# Side-chain replacements in a minibinder against a DUF6968 protein

The target was a DUF6968 domain-containing protein from Alphaproteobacteria.

Target sequence: MAVSFVQRTFSVDGAEVTCRFFLPEPEQGGHFQCRYEIAWPEGSRFRKAYAVDEVQALLLAMQMAHAELLSERENNGRQVLWLDQRSLGLPIANSIRDLDPGSSF

Starting binder sequence: HVRVQEFRYEHNGKSLDITLFFDEDENEPVSTLIVDIDDAEMARELLKELKKRVKAFDPGYSVENPLLLEHKGGAFLIVLVVA

The two are predicted to dock like this:
């Protein structure tokens, strides 16, 4: 059984969608990776971020997950909520910040 | 075991220095690139160029499930390379 480090459950068109972040791990060459899973109703999707340290890897993974969720909202018309609000409470990349203006990260 | 692909990508007077680190592991992305840029057209063209360069670097590699999220002329691009 894979155990996540931290996770958050979103609502996507009324279905629960859990996003799980796994403990950042070292890679060969001094880099770190942070894997994450988004358990979409159509099937889980796994991705990972690579970075120079554990903190950057986790932050990038969260930015990637946030962008994936926003992409479903913007490109596929899905209603994506956290705690019944549109703001998803994850770090957000500068170029797309206006897609989640309530994000403080 | 790390193989490196480096290039400078230029589009309409803007440039990005791209470094891809290829670390071959079983059933894992061998490289990930994240681009946060205020030029969505540049991001779209970069994705096309990356697909070409990845295949040229190693025909067994491919770009899987890229994400390109555009907003107000900017873009966030995620590129995953798999073996």
């Amino acid at each position: 059984m894979a155990v996540s480090f931290v996770q958050r459950t979103f609502s996507v068109d009324g279905a629960e969608v859990t996003c799980r972040f796994f403990l950042p791990e070292p890679e060969q060459g001094g880099h770190f990776q942070c894997r994450y899973e988004i358990a979409w109703p159509e099937g889980s999707r796994f991705r990972k971020a690579y970075a120079v340290d554990e903190v950057q890897a986790l932050l990038l993974a969260m930015q990637m997950a946030h962008a994936e969720l926003l992409s479903e909202r913007e490109n596929n018309g899905r209603q994506v909520l956290w705690l019944d609000q549109r703001s998803l409470g994850l770090p957000i990349a500068n170029s797309i910040r206006d897609l989640d203006p309530g994000s403080s990260f | 075991h790390v193989r490196v692909q480096e290039f400078r990508y230029e589009h309409n007077g803007k440039s990005l220095d791209i470094t891809l680190f290829f670390d071959e592991d079983e059933n894992e992305p061998v490289s990930t690139l994240i681009v946060d840029i205020d030029d969505a057209e540049m991001a779209r063209e970069l994705l096309k160029e990356l697909k070409k360069r990845v295949k040229a670097f190693d025909p067994g590699y491919s770009v899987e499930n890229p994400l390109l999220l555009e907003h107000k002329g900017g873009a966030f691009l995620i590129v995953l390379v798999v073996a």

All structures and all changes in binding were predicted by computation, and none was checked by experiment.

## Step 1: p.Asp23Ser

Serine replaced binder Asp23, which sat on strand 2 near the like charge of target Glu27. The predicted binding outcome, with the starting design as the point of comparison, was a wash.

Ser23 only grazed target Tyr50, and binder Leu67 lost contact with target Ala67. Relieving the repulsion apparently bought little, and the start remained the running best.

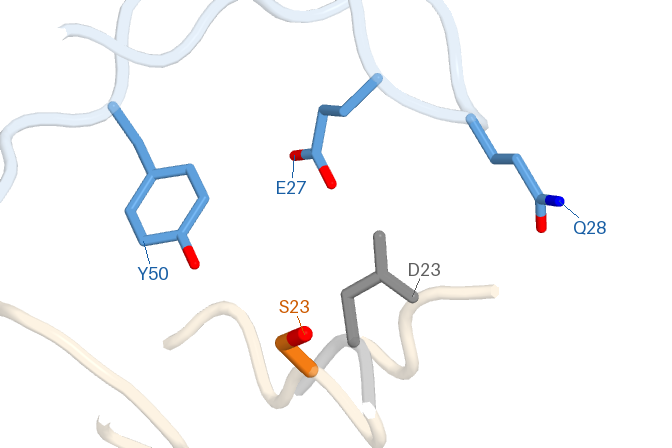
p.Asp23Ser near target Glu27, Gln28 and Tyr50, with the old side chain gray, the new one orange and target residues blue. The close-ups each come from a single predicted structure, whose polar contacts are dashed; the text goes by what most predictions agree on, which may be fewer bonds.

## Step 2: p.Thr32Lys/p.Asn65Tyr

Binder Thr32, on strand 3, hydrogen-bonded to the backbone of target Lys48 and lay against Tyr50 and Met64. The binder's loop residue Asn65 made a backbone hydrogen bond with target Arg47. The binder carrying both replacements was predicted to underperform the running best.

It could not be placed reliably on the target. A long, positive lysine may have fitted poorly beside target Arg47 and Lys48, although the tyrosine could also have been responsible.

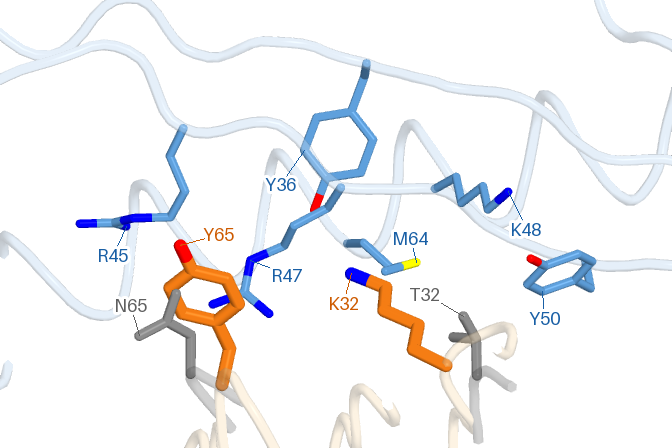
p.Thr32Lys/p.Asn65Tyr overlaid on the earlier pose, with target Arg47, Lys48, Tyr50 and Met64.

## Step 3: p.Leu69Phe/p.Phe76His

Binder Leu69, on strand 5, nestled among target Ala67, Leu70, Ser71, Glu74, Ile96 and Leu99. Binder Phe76, on strand 6, covered target Gln63, Ala67, Ala93 and Ile96. With these replacements present, modelled binding appeared diminished.

No dependable arrangement of the complex emerged. A rigid ring at 69 and a more polar one at 76 could each have disturbed this largely nonpolar patch.

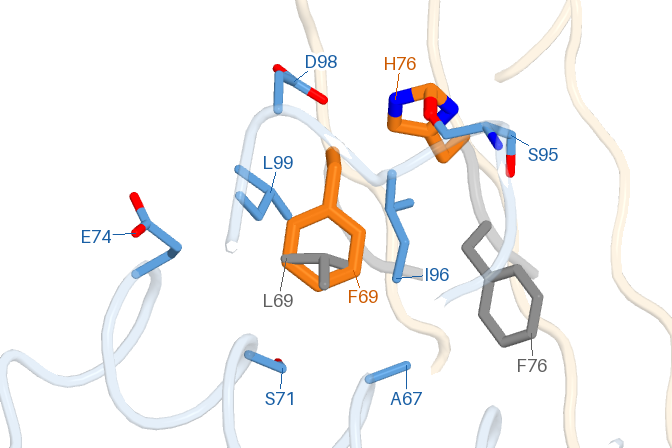
p.Leu69Phe/p.Phe76His beside target Ala67, Ser71, Glu74, Ile96 and Leu99.

## Step 4: p.Ile37Met/p.Leu69Lys

Binder Ile37, on strand 3, only brushed target Ser95, while binder Leu69 occupied the patch around target Leu70, Ile96 and Leu99. Against the running best, the computed outcome was a loss.

The binding position was too uncertain to assign contacts. Burying a lysine charge among nonpolar side chains was a plausible cost, though it was not separated from the methionine's effect.

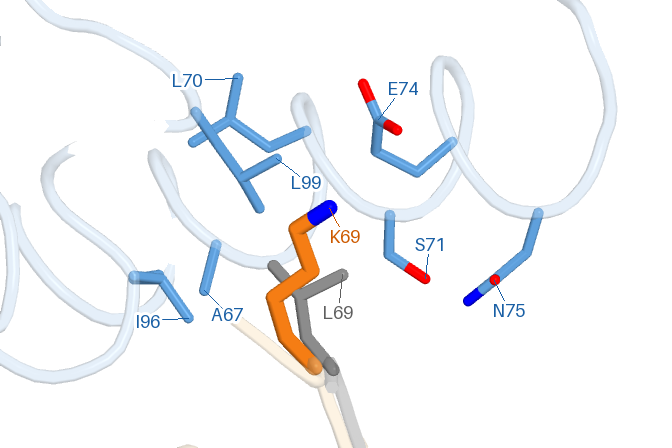
p.Leu69Lys overlaid on the earlier pose, among target Leu70, Glu74, Ile96 and Leu99.

## Step 5: p.Asp23Gln/p.Asp36Arg

Binder Asp23 lay near target Glu27. Binder Asp36, on strand 3, touched target Ala93 and hydrogen-bonded to the backbones of Asn94 and Ser95 and to the Ser95 side chain. This variant was predicted to bind less well than the running best.

Its placement was unresolved. Since removing the charge at 23 had been neutral in step 1, suspicion fell on the arginine, which could not accept hydrogen bonds as a carboxylate does.

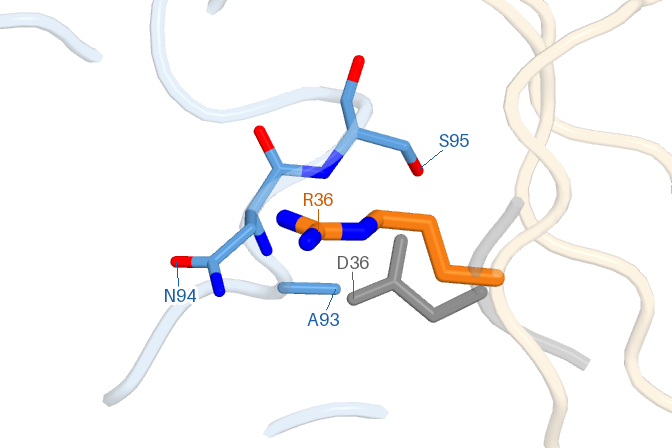
p.Asp36Arg overlaid on the earlier pose, beside target Ala93, Asn94 and Ser95.

## Step 6: p.His1Tyr/p.Asp36Pro

The binder's N-terminal His1 scarcely reached target Gln28, and binder Asp36 held the target loop from Ala93 to Ser95. In the presence of this pair, predicted binding appeared reduced.

Again no trustworthy complex resulted. Proline lacked the carboxylate and may also have distorted the strand. Both steps that removed Asp36 had now fared worse, though neither changed it alone.

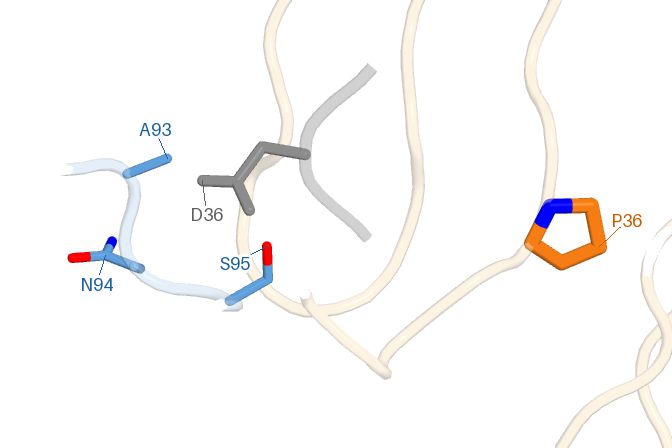
p.Asp36Pro overlaid on the earlier pose, with target Ala93, Asn94 and Ser95.

## Step 7: p.Glu28Asp/p.Leu80Asp

The binder's loop residue Glu28 had no consistent partner, and its Leu80, on strand 6, rested against target Arg47. The predicted outcome, relative to the running best, was a large gain.

Asp28 formed salt bridges with target Arg35 and Lys48, plus a backbone hydrogen bond with Lys48, while Asp80 paired with target Arg47. Binder Val30, Ser31 and Ile78 gained contacts with target Lys48, Tyr50 and Arg47, respectively, and binder Asp23 no longer sat close to target Glu27. Short acidic side chains seemed to suit this basic surface, though their separate contributions were unknown. Both were carried forward.

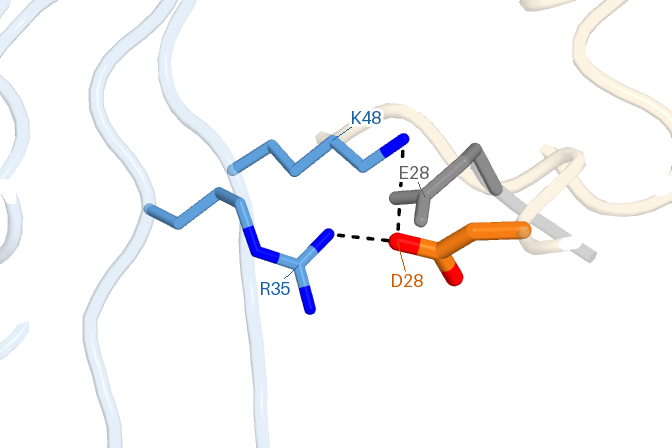
p.Glu28Asp with target Arg35 and Lys48.

## Step 8: p.Thr32Ser

Binder Thr32 touched target Met64 and hydrogen-bonded to the backbone of target Lys48. The binder carrying serine here was predicted to outperform the running best by a wide margin.

Ser32 kept that bond, lay against target Arg47 and added a backbone-to-backbone hydrogen bond with Lys48. Removing one methyl group probably let the binder and target strands pair more closely while preserving the hydroxyl. This variant became the running best.

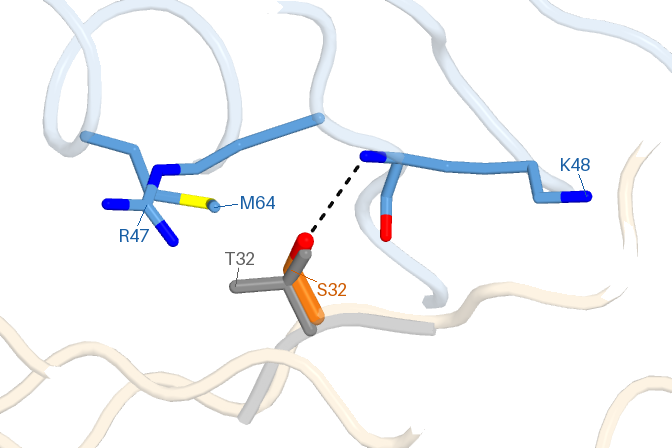
p.Thr32Ser beside target Arg47, Lys48 and Met64.

## Step 9: p.Phe21His/p.Asp80Glu

Binder Phe21, on strand 2, leaned on target His31 and Tyr50, and binder Asp80 formed its salt bridge with target Arg47. With both replaced, computed binding appeared diminished.

Glu80 kept the bridge, but His21 reached only target Tyr50. Despite some new contacts elsewhere, binder Ser32 lost its backbone-to-backbone bond. The smaller ring or the longer acid may have nudged the paired strands apart.

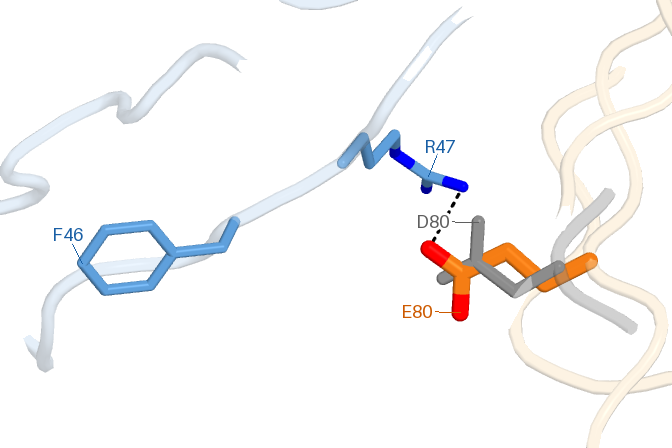
p.Asp80Glu near target Phe46 and Arg47.

## Step 10: p.Leu69Tyr/p.Lys72Leu

Binder Leu69 filled its nonpolar patch, and the binder's loop residue Lys72 formed a salt bridge with target Asp98. Compared with the running best, the predicted result was a large loss.

Tyr69 met target Glu74, Asn75 and Leu99 but gave up Ala67, Leu70, Ser71 and Ile96. Leu72 hardly reached target Asp98, although binder His71 gained a hydrogen bond to it. Poorer packing and the missing charge pair probably both mattered.

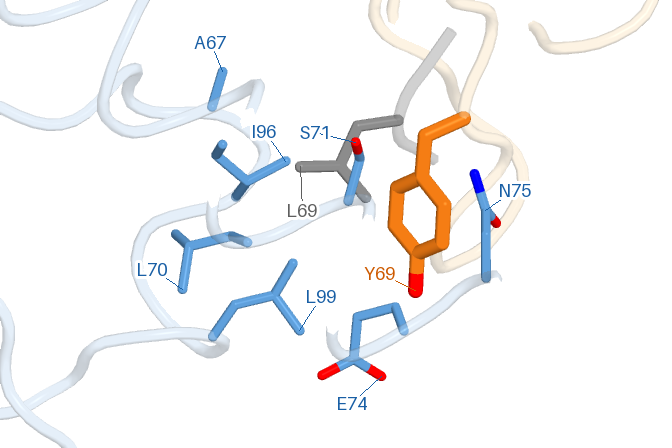
p.Leu69Tyr among target Leu70, Glu74, Asn75, Ile96 and Leu99.

## Step 11: p.Asp23Tyr/p.His71Arg

By now binder Asp23 formed a salt bridge with target Lys48 and a hydrogen bond with Tyr50. Binder His71, on strand 5, lay against target Ile96, Asp98 and Leu99. The variant was predicted to fall far short of the running best.

Arg71 gained a salt bridge with target Asp98, while Tyr23 merely rested on target Glu27 and Tyr50. Binder Asp28 and Ser32 each lost a backbone bond with target Lys48. The weakened network there seemed to outweigh the new charge pair.

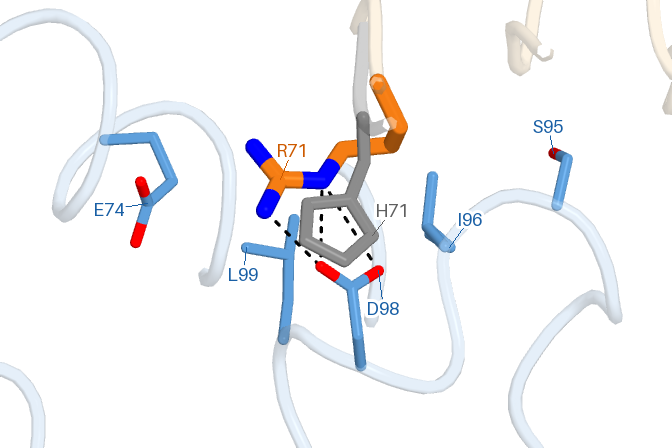
p.His71Arg with target Ile96, Asp98 and Leu99.

## Step 12: p.Leu69Trp/p.Gly74Gln

Binder Leu69 bridged the target helix around Leu70 and the segment bearing Ile96 and Leu99. Binder Gly74, on strand 6, had no lasting contact. In the presence of these replacements, modelled binding appeared weaker.

Trp69 retained only target Ala67, Ser71 and Glu74, and Gln74 skimmed target Ser95. The binder shifted, and its distant Phe21, Asp23 and Asp28 each lost an interaction. The indole was probably too bulky, in keeping with the other aromatic replacements at 69.

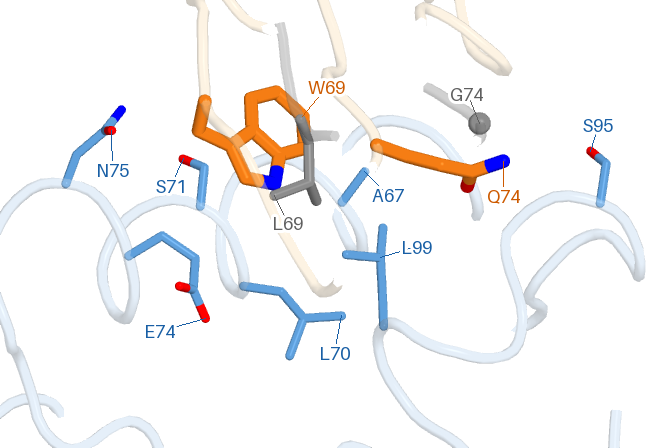
p.Leu69Trp/p.Gly74Gln near target Ala67, Ser71, Glu74 and Ser95.

## Step 13: p.Ile78Leu/p.Asp80Gln

On binder strand 6, Ile78 contacted target Arg47 and Met64, and Asp80 paired with that same arginine. The computed binding outcome against the running best was a loss.

Leu78 kept both partners. Gln80 still touched target Arg47 and hydrogen-bonded to the backbone of target Phe46, but the salt bridge was gone. Binder Leu69 and Phe76 also lost some packing. A neutral amide was probably a poor substitute for the charge.

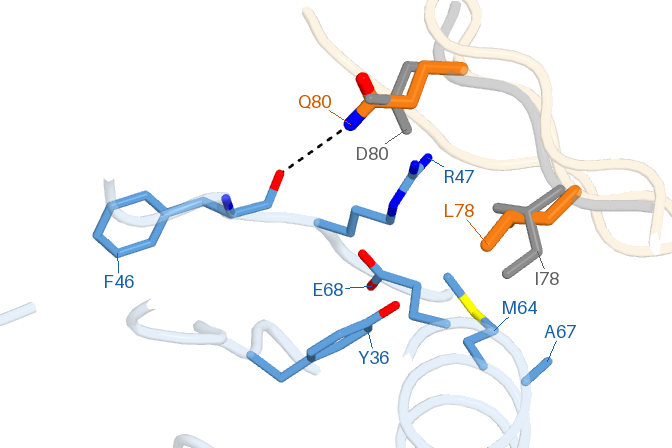
p.Ile78Leu/p.Asp80Gln with target Phe46, Arg47 and Met64.

## Step 14: p.His1Met/p.Gly60Ser

Binder His1 now touched and hydrogen-bonded to target Gln28, while the binder's loop residue Gly60 had no regular partner. The binder carrying this pair matched the running best in predicted binding.

Met1 stayed against target Gln28 without the hydrogen bond, and Ser60 gained no partner. That bond, at a probably mobile chain end, seemed to be worth little. Neither replacement was kept.

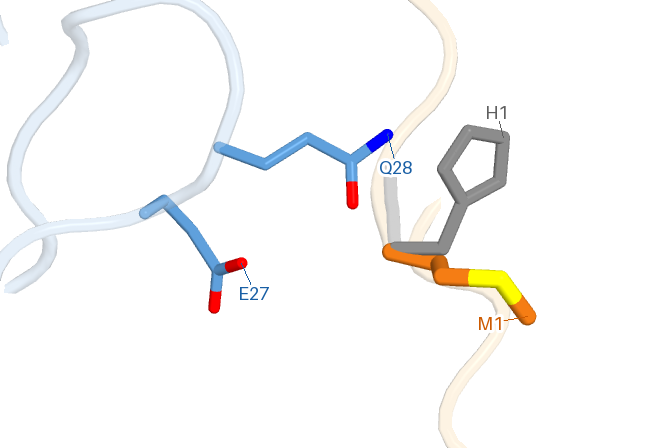
p.His1Met beside target Glu27 and Gln28.

## Step 15: p.Val30Gln/p.Phe76Val

Binder Val30, on strand 3, made only a backbone hydrogen bond with target Lys48. Binder Phe76 spread across target Gln63, Met64, Ala67, Ala93 and Ile96. With both replacements present, predicted binding appeared greatly enhanced.

Gln30 kept the bond and added another to the backbone of target Phe46, whereas Val76 touched only target Ile96. Binder His1 and Val2 gained contacts with target Glu27, as did binder Ser32 with target Met64, while binder Ile34, Leu69 and Ala75 each lost one. The added hydrogen bond may have helped, or the smaller valine may have let the binder settle differently. Both replacements were carried forward.

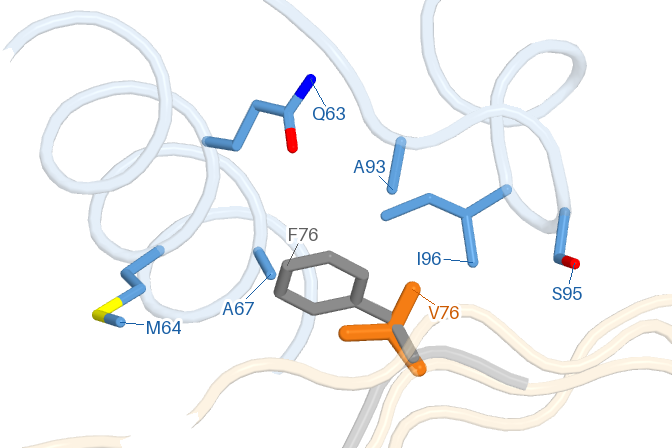
p.Phe76Val among target Gln63, Met64, Ala67, Ala93 and Ile96.

## Step 16: p.Gln30Arg

Binder Gln30 hydrogen-bonded with target Phe46 and Lys48. The predicted outcome for arginine, set against the running best, was a wash.

Arg30 kept the backbone bond with target Lys48 and lay along Phe46 instead of bonding to it. Binder Asn65 lost contact with target Arg45. Packing may have made up for the hydrogen bond, or that bond may have mattered little. Gln30 stayed.

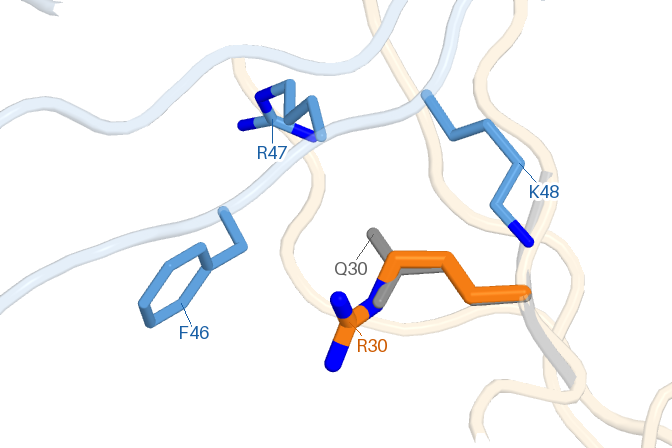
p.Gln30Arg with target Phe46, Arg47 and Lys48.

## Step 17: p.Phe21Ser/p.Val76Met

Binder Phe21 sat against target His31 and Tyr50, and binder Val76 against target Ile96. This variant was predicted to underperform the running best severely.

Ser21 made no stable contact, while Met76 reached target Ala93 as well as Ile96. Binder His1 and Ile37 lost backbone hydrogen bonds. Lost aromatic packing was a likely cause, consistent with step 9, though extra bulk at 76 may have contributed.

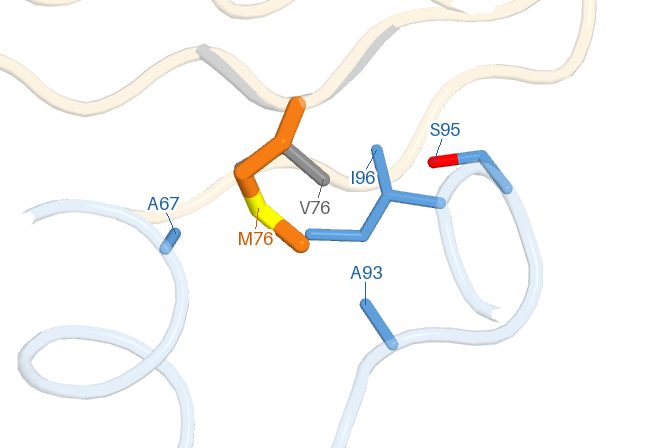
p.Val76Met near target Ala67, Ala93, Ser95 and Ile96.

## Step 18: p.His71Trp/p.Ile78Tyr

Binder His71 contacted target Ile96, Asp98 and Leu99, and binder Ile78 contacted target Arg47 and Met64. In the presence of both replacements, computed binding appeared sharply diminished.

Trp71 kept its neighbours and hydrogen-bonded to target Asp98. Tyr78 left target Arg47 and hydrogen-bonded to target Tyr36 and Glu68. However, binder Gln30 lost its backbone bond with target Lys48, and binder Ser32 its contact with Arg47. The larger rings may have propped the paired strands apart.

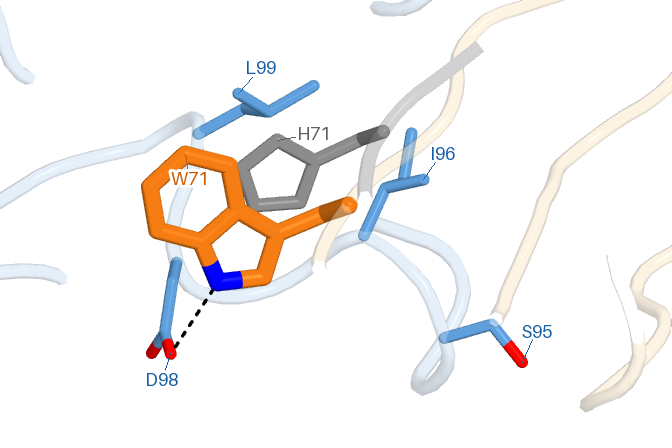
p.His71Trp beside target Ser95, Ile96, Asp98 and Leu99.

## The final design and the target's preferences

The best design overall carried p.Glu28Asp/p.Val30Gln/p.Thr32Ser/p.Phe76Val/p.Leu80Asp. It was predicted to bind far better than the start, and its interface was modelled with confidence.

Final binder sequence: HVRVQEFRYEHNGKSLDITLFFDEDENDPQSSLIVDIDDAEMARELLKELKKRVKAFDPGYSVENPLLLEHKGGAVLIVDVVA

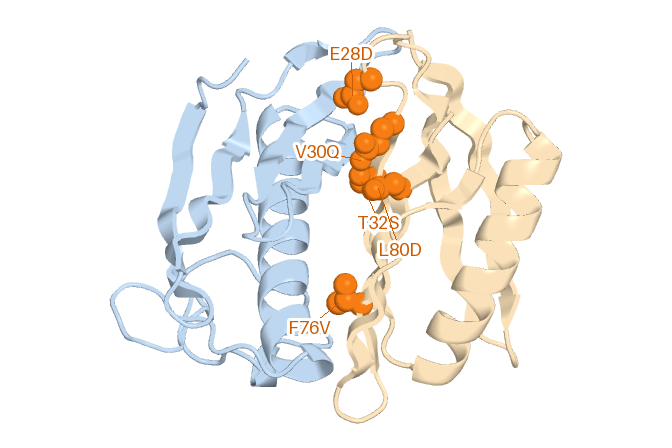
The whole final complex, with the target pale blue, the binder pale orange and side chains that differ from the start as orange spheres.

The predictions favored close pairing with the target strand from Phe46 to Tyr50. A small serine at binder position 32 was the only gain traced to a single replacement. Around it they favored aspartates at binder positions 23, 28 and 80, facing target Lys48 and Arg47, and either glutamine or arginine at 30. They also favored keeping binder Phe21 against target His31 and Tyr50.

Across the rest of the binder, the favored set was Asp36 for the target's Asn94 and Ser95, compact aliphatic Leu69, Val76 and Ile78 for its largely nonpolar surface, and His71 and Lys72 beside its Asp98. Most of these preferences rested on paired replacements and were therefore less certain.

The predictions went against variants with an aromatic or lysine residue at binder position 69, larger side chains at 71 or 78, or no aspartate at 36 or 80. New side-chain contacts repeatedly failed to compensate when backbone hydrogen bonds with target Lys48 were lost.